# Designing a minibinder for a DUF6314 family protein

The target is a DUF6314 family protein from Larsenimonas rhizosphaerae.

Target sequence: MHCQPEIDDWLTAIIECRQALLNTCRYRFEAHPGPGSHSGWSGTGEGTATPEQDATGTVVRLYETGTFIDNAGHQSITRNVFRFTHAAERISLHHERRGPLHPVWLFDLVADPLNARRLVTDTPHLCGDDRYSAALTLQRGNMQLDWHIQGPRKNEYLRYYYRTA

Starting binder sequence: MSEKQKEAIELMEKAAEDYLNGKISARELALIGYILAQEYGIKEVIVLVPKILKSSKEQIEEFKEFLKKLKQ

Structure prediction before any mutation:
């Protein structure tokens, strides 16, 4: 078996994430509260995810269109654009629902030293008293993105499943 | 060599110039080079990507000249 010389683990993880994004065609989303959450927000969503890359391939946008059903059964149409910027040793995630001129930074992901198929937040993103953390897991071209928002009144878990055709 | 491959090489040349001008790091140049070479099957560049991380600016100037010749 041949070893691939001089390619660092960070480059491999970032490239594998990029490839999984480009092969994505569907998403599923789950939200549930944890202990201590005052919101109690829960529900599921699903829909299509359409990747688009820039000229160098370092920026991939996922255009998501679908439906969300809360635990009371109410449906709503959702549209989201998530921008994944692949840079040295990290992937930056921004939300661009209001267009590319109004990105909202969410967090940065770096290769997990304990799991080569996983990227995790390097430092939790602090927004006021709330701490945002995330993990992205790669499995056979599929991608799972877990978010955790924890604060004095929040303990919210979100999970995205990105599937290939 | 296809037009898509020539365009990718031109983007690599620009990235190398950006590195030489201090606009991007060697790691960023290596990432761009790997992505474009892999995407468009430019095997000559794939073997050089690991060397980018250890290259002097003089060696990156040589890389730029290699890309120009490869494009021709």
């Amino acid at each position: 078996m041949h070893c691939q010389p001089e390619i660092d683990d960070w480059l491999t993880a970032i490239i594998e994430c990029r490839q999984a994004l480009l092969n994505t065609c569907r998403y599923r989303f789950e939200a549930h509260p944890g202990p201590g959450s005052h919101s109690g927000w829960s529900g599921t969503g699903e829909g299509t995810a359409t990747p688009e890359q820039d000229a160098t391939g370092t920026v991939v946008r996922l255009y998501e269109t679908g439906t969300f059903i809360d635990n009371a059964g109410h449906q709503s149409i959702t549209r989201n654009v998530f921008r994944f910027t692949h840079a040295a040793e990290r992937i930056s995630l921004h939300h661009e629902r209001r267009g590319p001129l109004h990105p909202v930074w969410l967090f940065d992901l770096v290769a997990d030293p304990l799991n080569a198929r996983r990227l995790v937040t390097d430092t939790p993103h602090l927004c006021g008293d709330d701490r945002y953390s995330a993990a992205l897991t790669l499995q056979r071209g599929n991608m799972q993105l877990d978010w955790h928002i924890q604060g004095p009144r929040k303990n919210e878990y979100l999970r995205y499943y990105y599937r290939t055709a | 060599m296809s037009e898509k491959q020539k365009e990718a090489i031109e983007l690599m040349e620009k990235a190398a110039e950006d590195y030489l001008n201090g606009k991007i790091s060697a790691r960023e140049l290596a990432l761009i080079g790997y992505i474009l070479a892999q995407e468009y099957g430019i095997k000559e560049v794939i073997v050089l990507v690991p060397k980018i991380l250890k290259s002097s600016k003089e060696q990156i100037e040589e890389f730029k000249e290699f890309l120009k010749k490869l494009k021709q």

Every structure and every change in binding described here is a computed prediction, and none has been measured.

## 1. What does I35Y+P50N do?

I35Y+P50N makes a much poorer predicted binder, so the starting design remains the current lead. In that design, I35 in helix 2 nestles against target I15, R18, G57 and T58, while P50 in helix 3 rests on target E6. The variant cannot be placed reliably on the target. A bulky tyrosine may crowd the first site, or polar asparagine may suit the second poorly, but their effects cannot be separated.

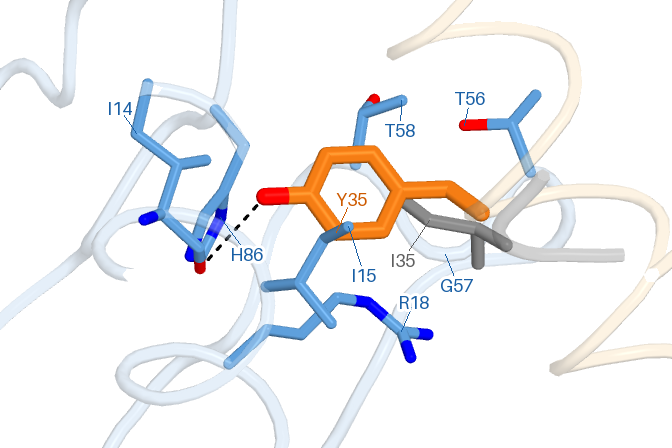
I35Y near target I15, R18, G57 and T58, with the old side chain gray, the new one orange and target residues blue. Each close-up shows one of several predicted models, with close polar atoms joined by dashes; the discussion ignores those that don't recur across predictions.

## 2. How does E28D fare?

E28D leaves predicted binding about the same and is not kept. Binder E28, in helix 2, only grazes target A88. Aspartate carries the same charge on a shorter side chain and forms a hydrogen bond to that residue's backbone. Meanwhile, binder R27 trades contact with target W10 for target I7, and these shifts bring no clear net benefit.

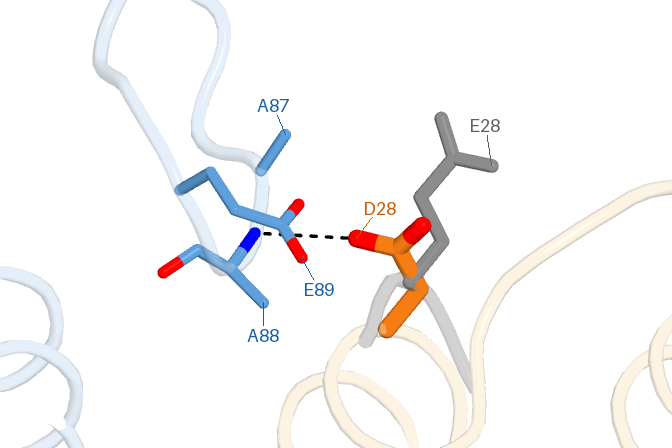
E28D beside target A87, A88 and E89.

## 3. What happens with Q38M?

The Q38M design is expected to be a weaker binder and is set aside. Binder Q38, in helix 2, has no consistent contact with the target, yet with nonpolar methionine in its place the model finds no dependable binding arrangement. The contacts do not explain this result.

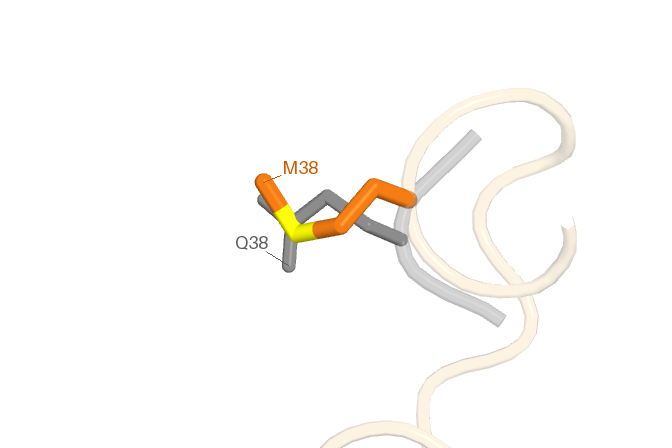
Q38M, with no target residue near enough to be drawn.

## 4. What is the effect of E39D?

E39D gives a better predicted binder, which becomes the current lead. At this helix 2 position, both glutamate and aspartate form a salt bridge with target R18. Aspartate is one methylene shorter, so it may hold the same charge pair while giving up less freedom of movement.

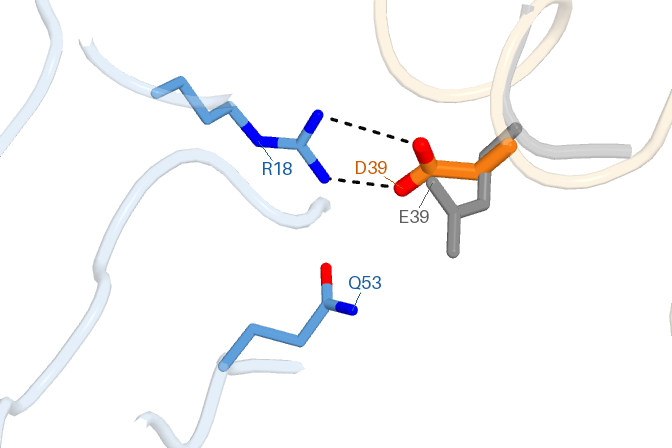
E39D with target R18 and Q53.

## 5. How does L31I+L36Q compare?

With L31I+L36Q, the design is expected to be a far weaker binder, and neither helix 2 substitution is kept. Isoleucine at binder position 31 touches target L11, H86 and A87, as leucine does. At binder position 36, leucine's packing against target T56 gives way to a hydrogen bond from glutamine to that residue's backbone. Binder R27 gains contact with target A88, while binder L11 loses target A55. The new bond may not repay the lost nonpolar packing, or isoleucine's branching may fit less well.

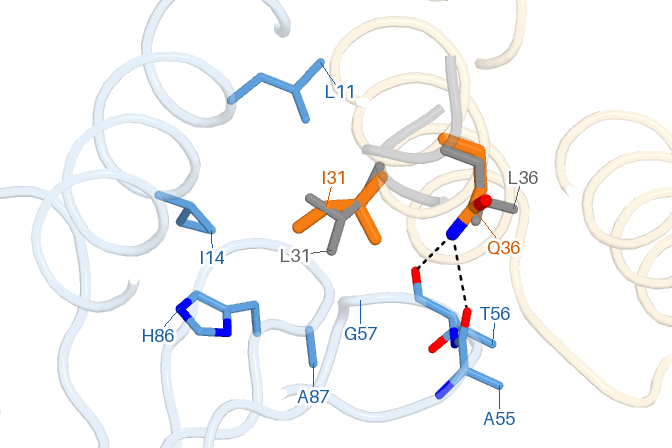
L31I+L36Q among target L11, A55, T56, H86 and A87.

## 6. What does R27K do?

The R27K design is a better predicted binder and takes over as the current lead, retaining E39D. Like arginine, lysine at this helix 2 position lies against target W10 and E89 and forms a salt bridge with the latter. It also reaches target A88. Its slimmer tip may fit this patch more closely while preserving the positive charge.

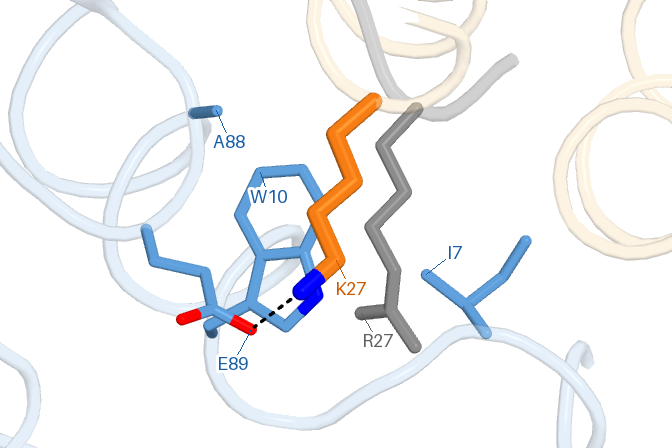
R27K with target I7, W10, A88 and E89.

## 7. What happens with E28Y?

E28Y makes little difference to predicted binding, so the current lead stands. Where the binder's glutamate just brushes target A88, the tyrosine leans on target T58 and A87. Added contact from a large aromatic side chain does not necessarily improve a design.

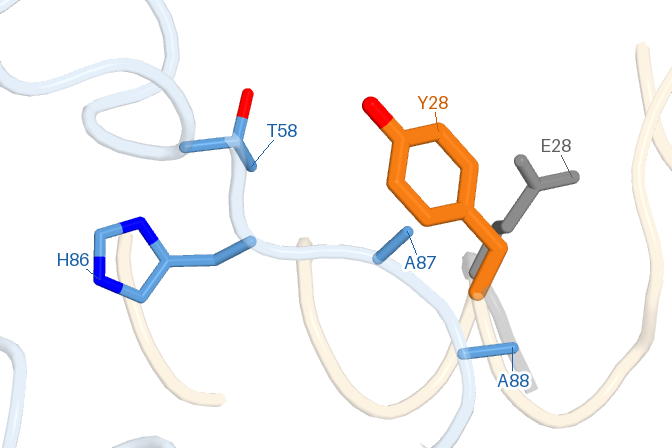
E28Y near target T58, H86, A87 and A88.

## 8. How does P50S fare?

P50S yields a much poorer predicted binder and is dropped. In the current lead, P50 sits against target E6 and I7, whereas serine meets target P5. Binder L11, I35 and L36 lose their contacts with target A55, I15 and T56, respectively, although binder Q38 gains hydrogen bonds to target R18 and the backbone of target I15. Such widespread changes suggest that proline's rigid ring helps set how the whole binder sits.

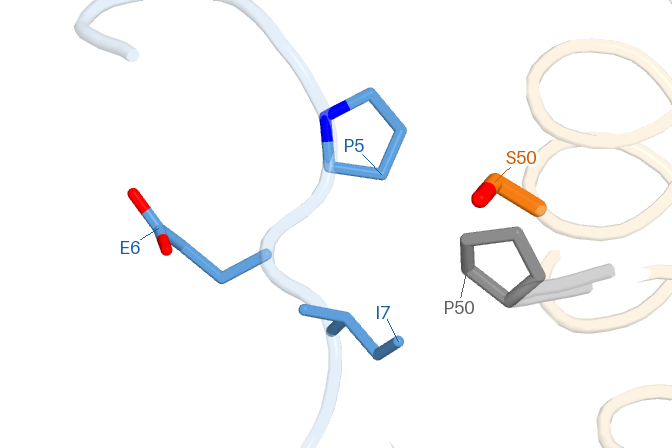
P50S beside target P5, E6 and I7.

## 9. What is the effect of A16K+I35K+L53A+K54M?

A16K+I35K+L53A+K54M is expected to produce a far weaker binder and is not carried forward. Beforehand, binder A16 in helix 1 and K54 in helix 3 make no lasting target contact, and binder L53 only skims target D8. Afterward, the complex is too uncertain to read contacts from. Placing a charge where binder I35 packs, beside positively charged target R18, is a plausible cause, but I35K is not tested alone.

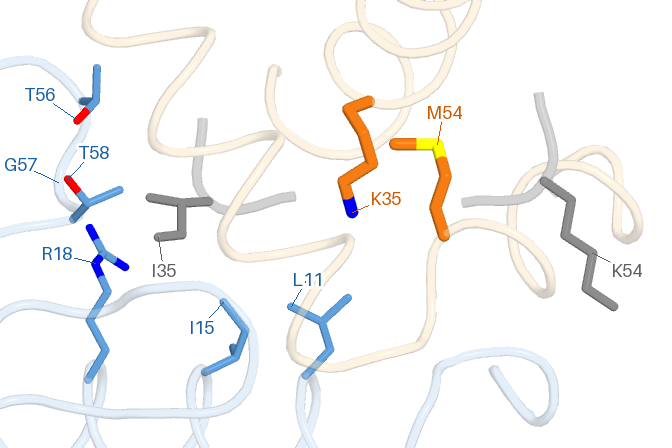
I35K and K54M, with the variant laid onto the earlier design's pose, near target L11, I15, R18 and T58.

## 10. How does V49I+Q59E compare?

V49I+Q59E makes a better predicted binder, and both substitutions join the current lead. In helix 3, binder V49 has no regular partner on the target, while the larger isoleucine just reaches target L11. Binder position 59, in helix 4, makes no stable contact as either glutamine or glutamate. Extra nonpolar bulk or the added negative charge could help, but so faint a contact explains little.

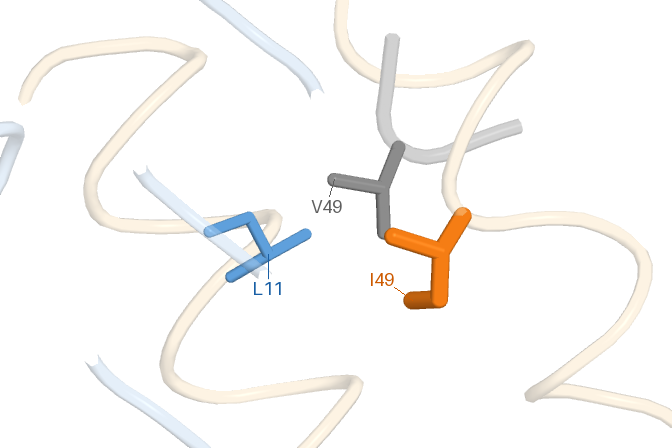
V49I with target L11.

## 11. What does Q38M do in the current lead?

This time Q38M gives a comparable predicted binder, and it is not adopted. Binder Q38 now lightly touches target I15, R18 and Q19. Methionine settles against target I15 and Q19, and binder Y34 gains contact with target L11. The contrast with design 3 suggests that a substitution's effect depends on the rest of the binder.

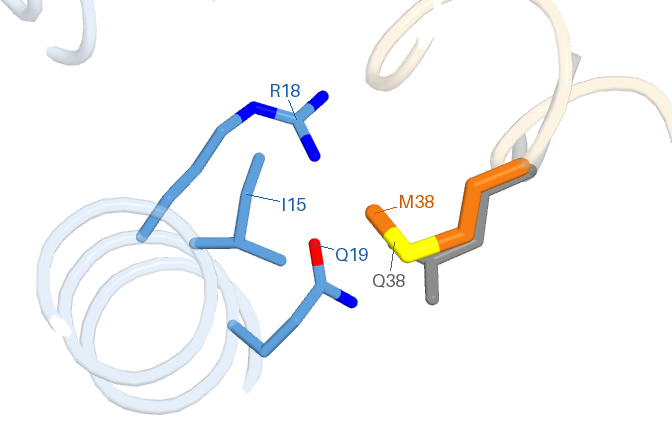
Q38M beside target I15, R18 and Q19.

## 12. What happens with K27E+L31F+D39V+L53I?

The K27E+L31F+D39V+L53I design is a much poorer predicted binder and is discarded. It has no trustworthy placement on the target, so any explanation rests on the old contacts. K27E puts a negative charge by target E89, and D39V removes the acid that pairs with target R18. L31F may crowd target L11, H86 and A87, while L53I alters a marginal contact with target D8 and W10. The loss of the salt bridges probably matters, though no single substitution can be blamed.

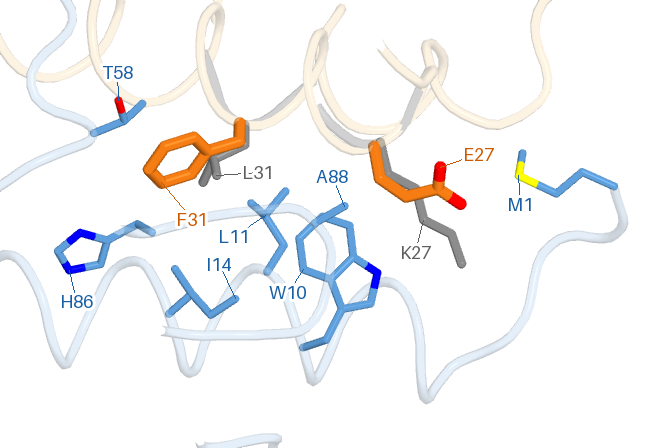
L31F and K27E, with the variant laid onto the earlier design's pose, near target W10, L11, H86 and A88.

## 13. What does E28D do in the current lead?

Predicted binding is again essentially unchanged by E28D, and the current lead keeps its glutamate. As in design 2, a glancing contact with target A88 becomes a hydrogen bond to its backbone. That bond may do little more than replace one to water.

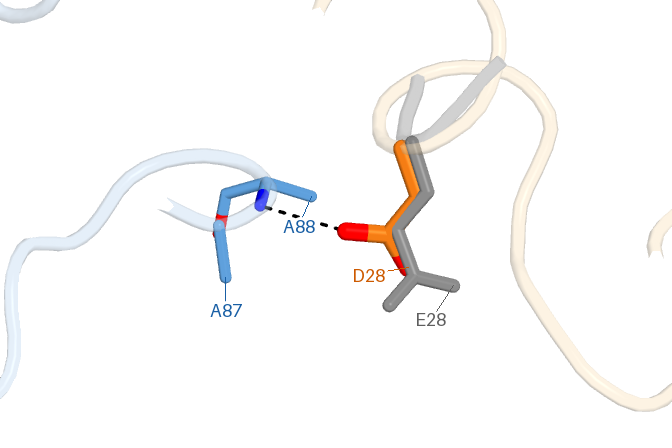
E28D with target A87 and A88.

## 14. How does Y40H fare?

The Y40H design is expected to bind about as well as the current lead, which stays in place. Neither tyrosine nor the smaller, more polar histidine engages the target consistently from this helix 2 position, in keeping with the neutral result.

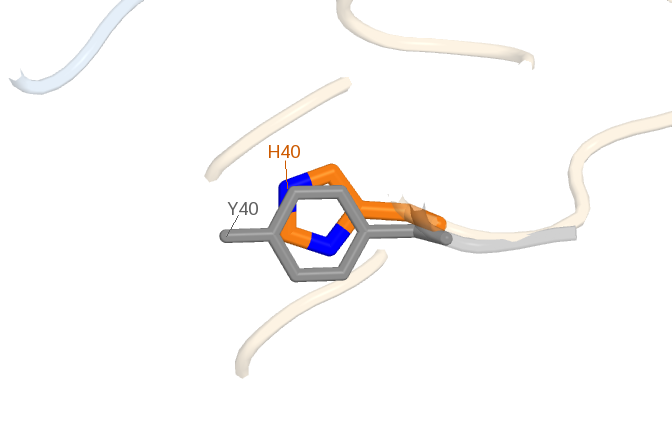
Y40H, with no target residue close enough to appear.

## 15. What is the effect of K27V+L31M+L36F+K54Q?

K27V+L31M+L36F+K54Q gives a far poorer predicted binder and is left behind. The model cannot settle on a bound arrangement. Valine cannot replace the salt bridge from binder K27 to target E89. L31M and L36F reshape side chains that fit against target L11, H86 and A87 and against target T56, respectively, while binder K54 has no firm contact to lose. Lost charge and altered shape may both contribute.

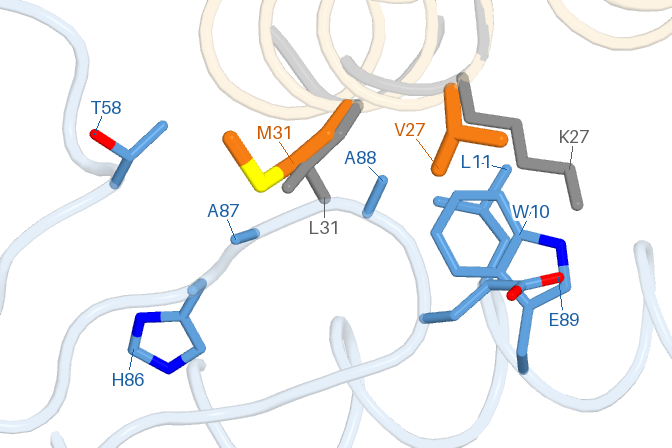
L31M and K27V, with the variant laid onto the earlier design's pose, near target W10, L11, H86 and E89.

## 16. How does A26L+E28D+G33A+S56N compare?

The A26L+E28D+G33A+S56N design is expected to be a stronger binder and becomes the current lead. Binder D28 again bonds to the backbone of target A88. Binder positions 26 and 33 in helix 2, and 56 in a loop, have no persistent target contact before or after. However, binder L31 gains contact with target I14 and I15, and binder Y34 with target L11.

Because E28D alone is neutral in design 13, the gain appears to need at least one of the other substitutions. Alanine favors a helix more than glycine does, so G33A might steady helix 2, but its contribution is not isolated.

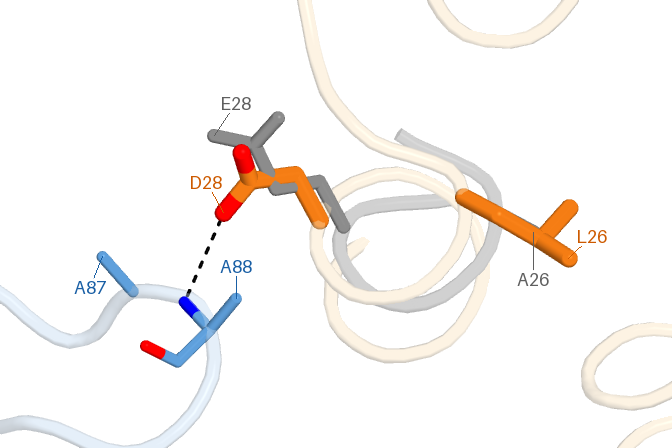
E28D and A26L with target A87 and A88.

## 17. What happens with K27R+Q38F?

K27R+Q38F makes a much poorer predicted binder and is not kept. Binder K27 lies against target W10, A88 and E89, but arginine gives up these contacts and forms its salt bridge with target D8 instead of E89. Binder F38 rests on target Q19, replacing glutamine's light contacts with target I15, R18 and Q19. Design 6 also favors lysine over arginine, though the bulky phenylalanine may share responsibility here.

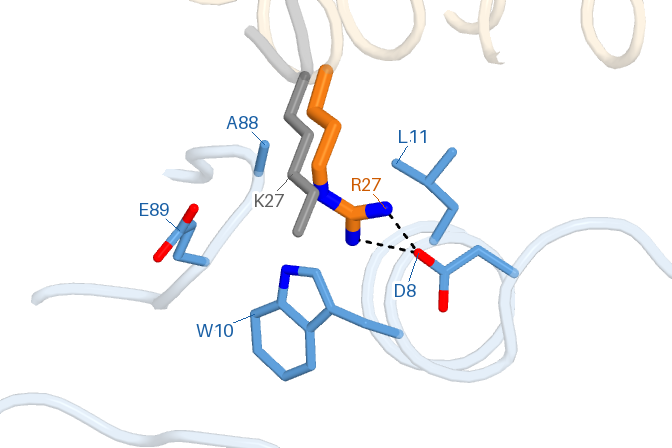
K27R among target D8, W10, L11, A88 and E89.

## What does this target want from a binder?

The best design overall is design 16, which carries A26L+R27K+E28D+G33A+E39D+V49I+S56N+Q59E. It is a far better predicted binder than the starting design, and its interface is modelled with confidence.

Final binder sequence: MSEKQKEAIELMEKAAEDYLNGKISLKDLALIAYILAQDYGIKEVIVLIPKILKSNKEEIEEFKEFLKKLKQ

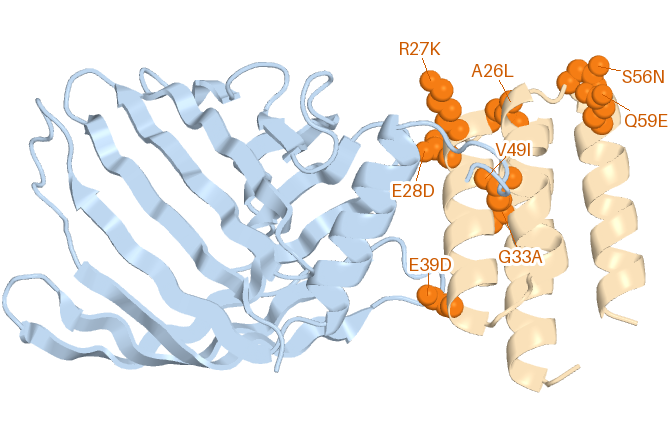
The final complex, with the target pale blue, the binder pale orange and side chains that differ from the start shown as orange spheres.

The predictions favor a largely nonpolar face on binder helix 2. There, L31 meets target L11, I14, I15, H86 and A87; Y34 covers target L11 and I15; I35 fits against target I15, R18, G57 and T58; and L36 rests on target T56. From the other helices, binder L11 contacts target A55, and binder P50 contacts target P5 and I7.

Complementary charges flank this face. The predictions prefer lysine to arginine at binder position 27, opposite target E89, and aspartate to glutamate at binder position 39, opposite target R18. Extra contacts from binder positions 28 and 38 bring no predicted gain on their own.

The clearest substitution to avoid is serine for binder P50. Designs that remove the flanking charges, put polar or bulkier residues at binder positions 35 and 36, or replace binder L31 are also much poorer predicted binders, although that evidence comes entirely from combined substitutions.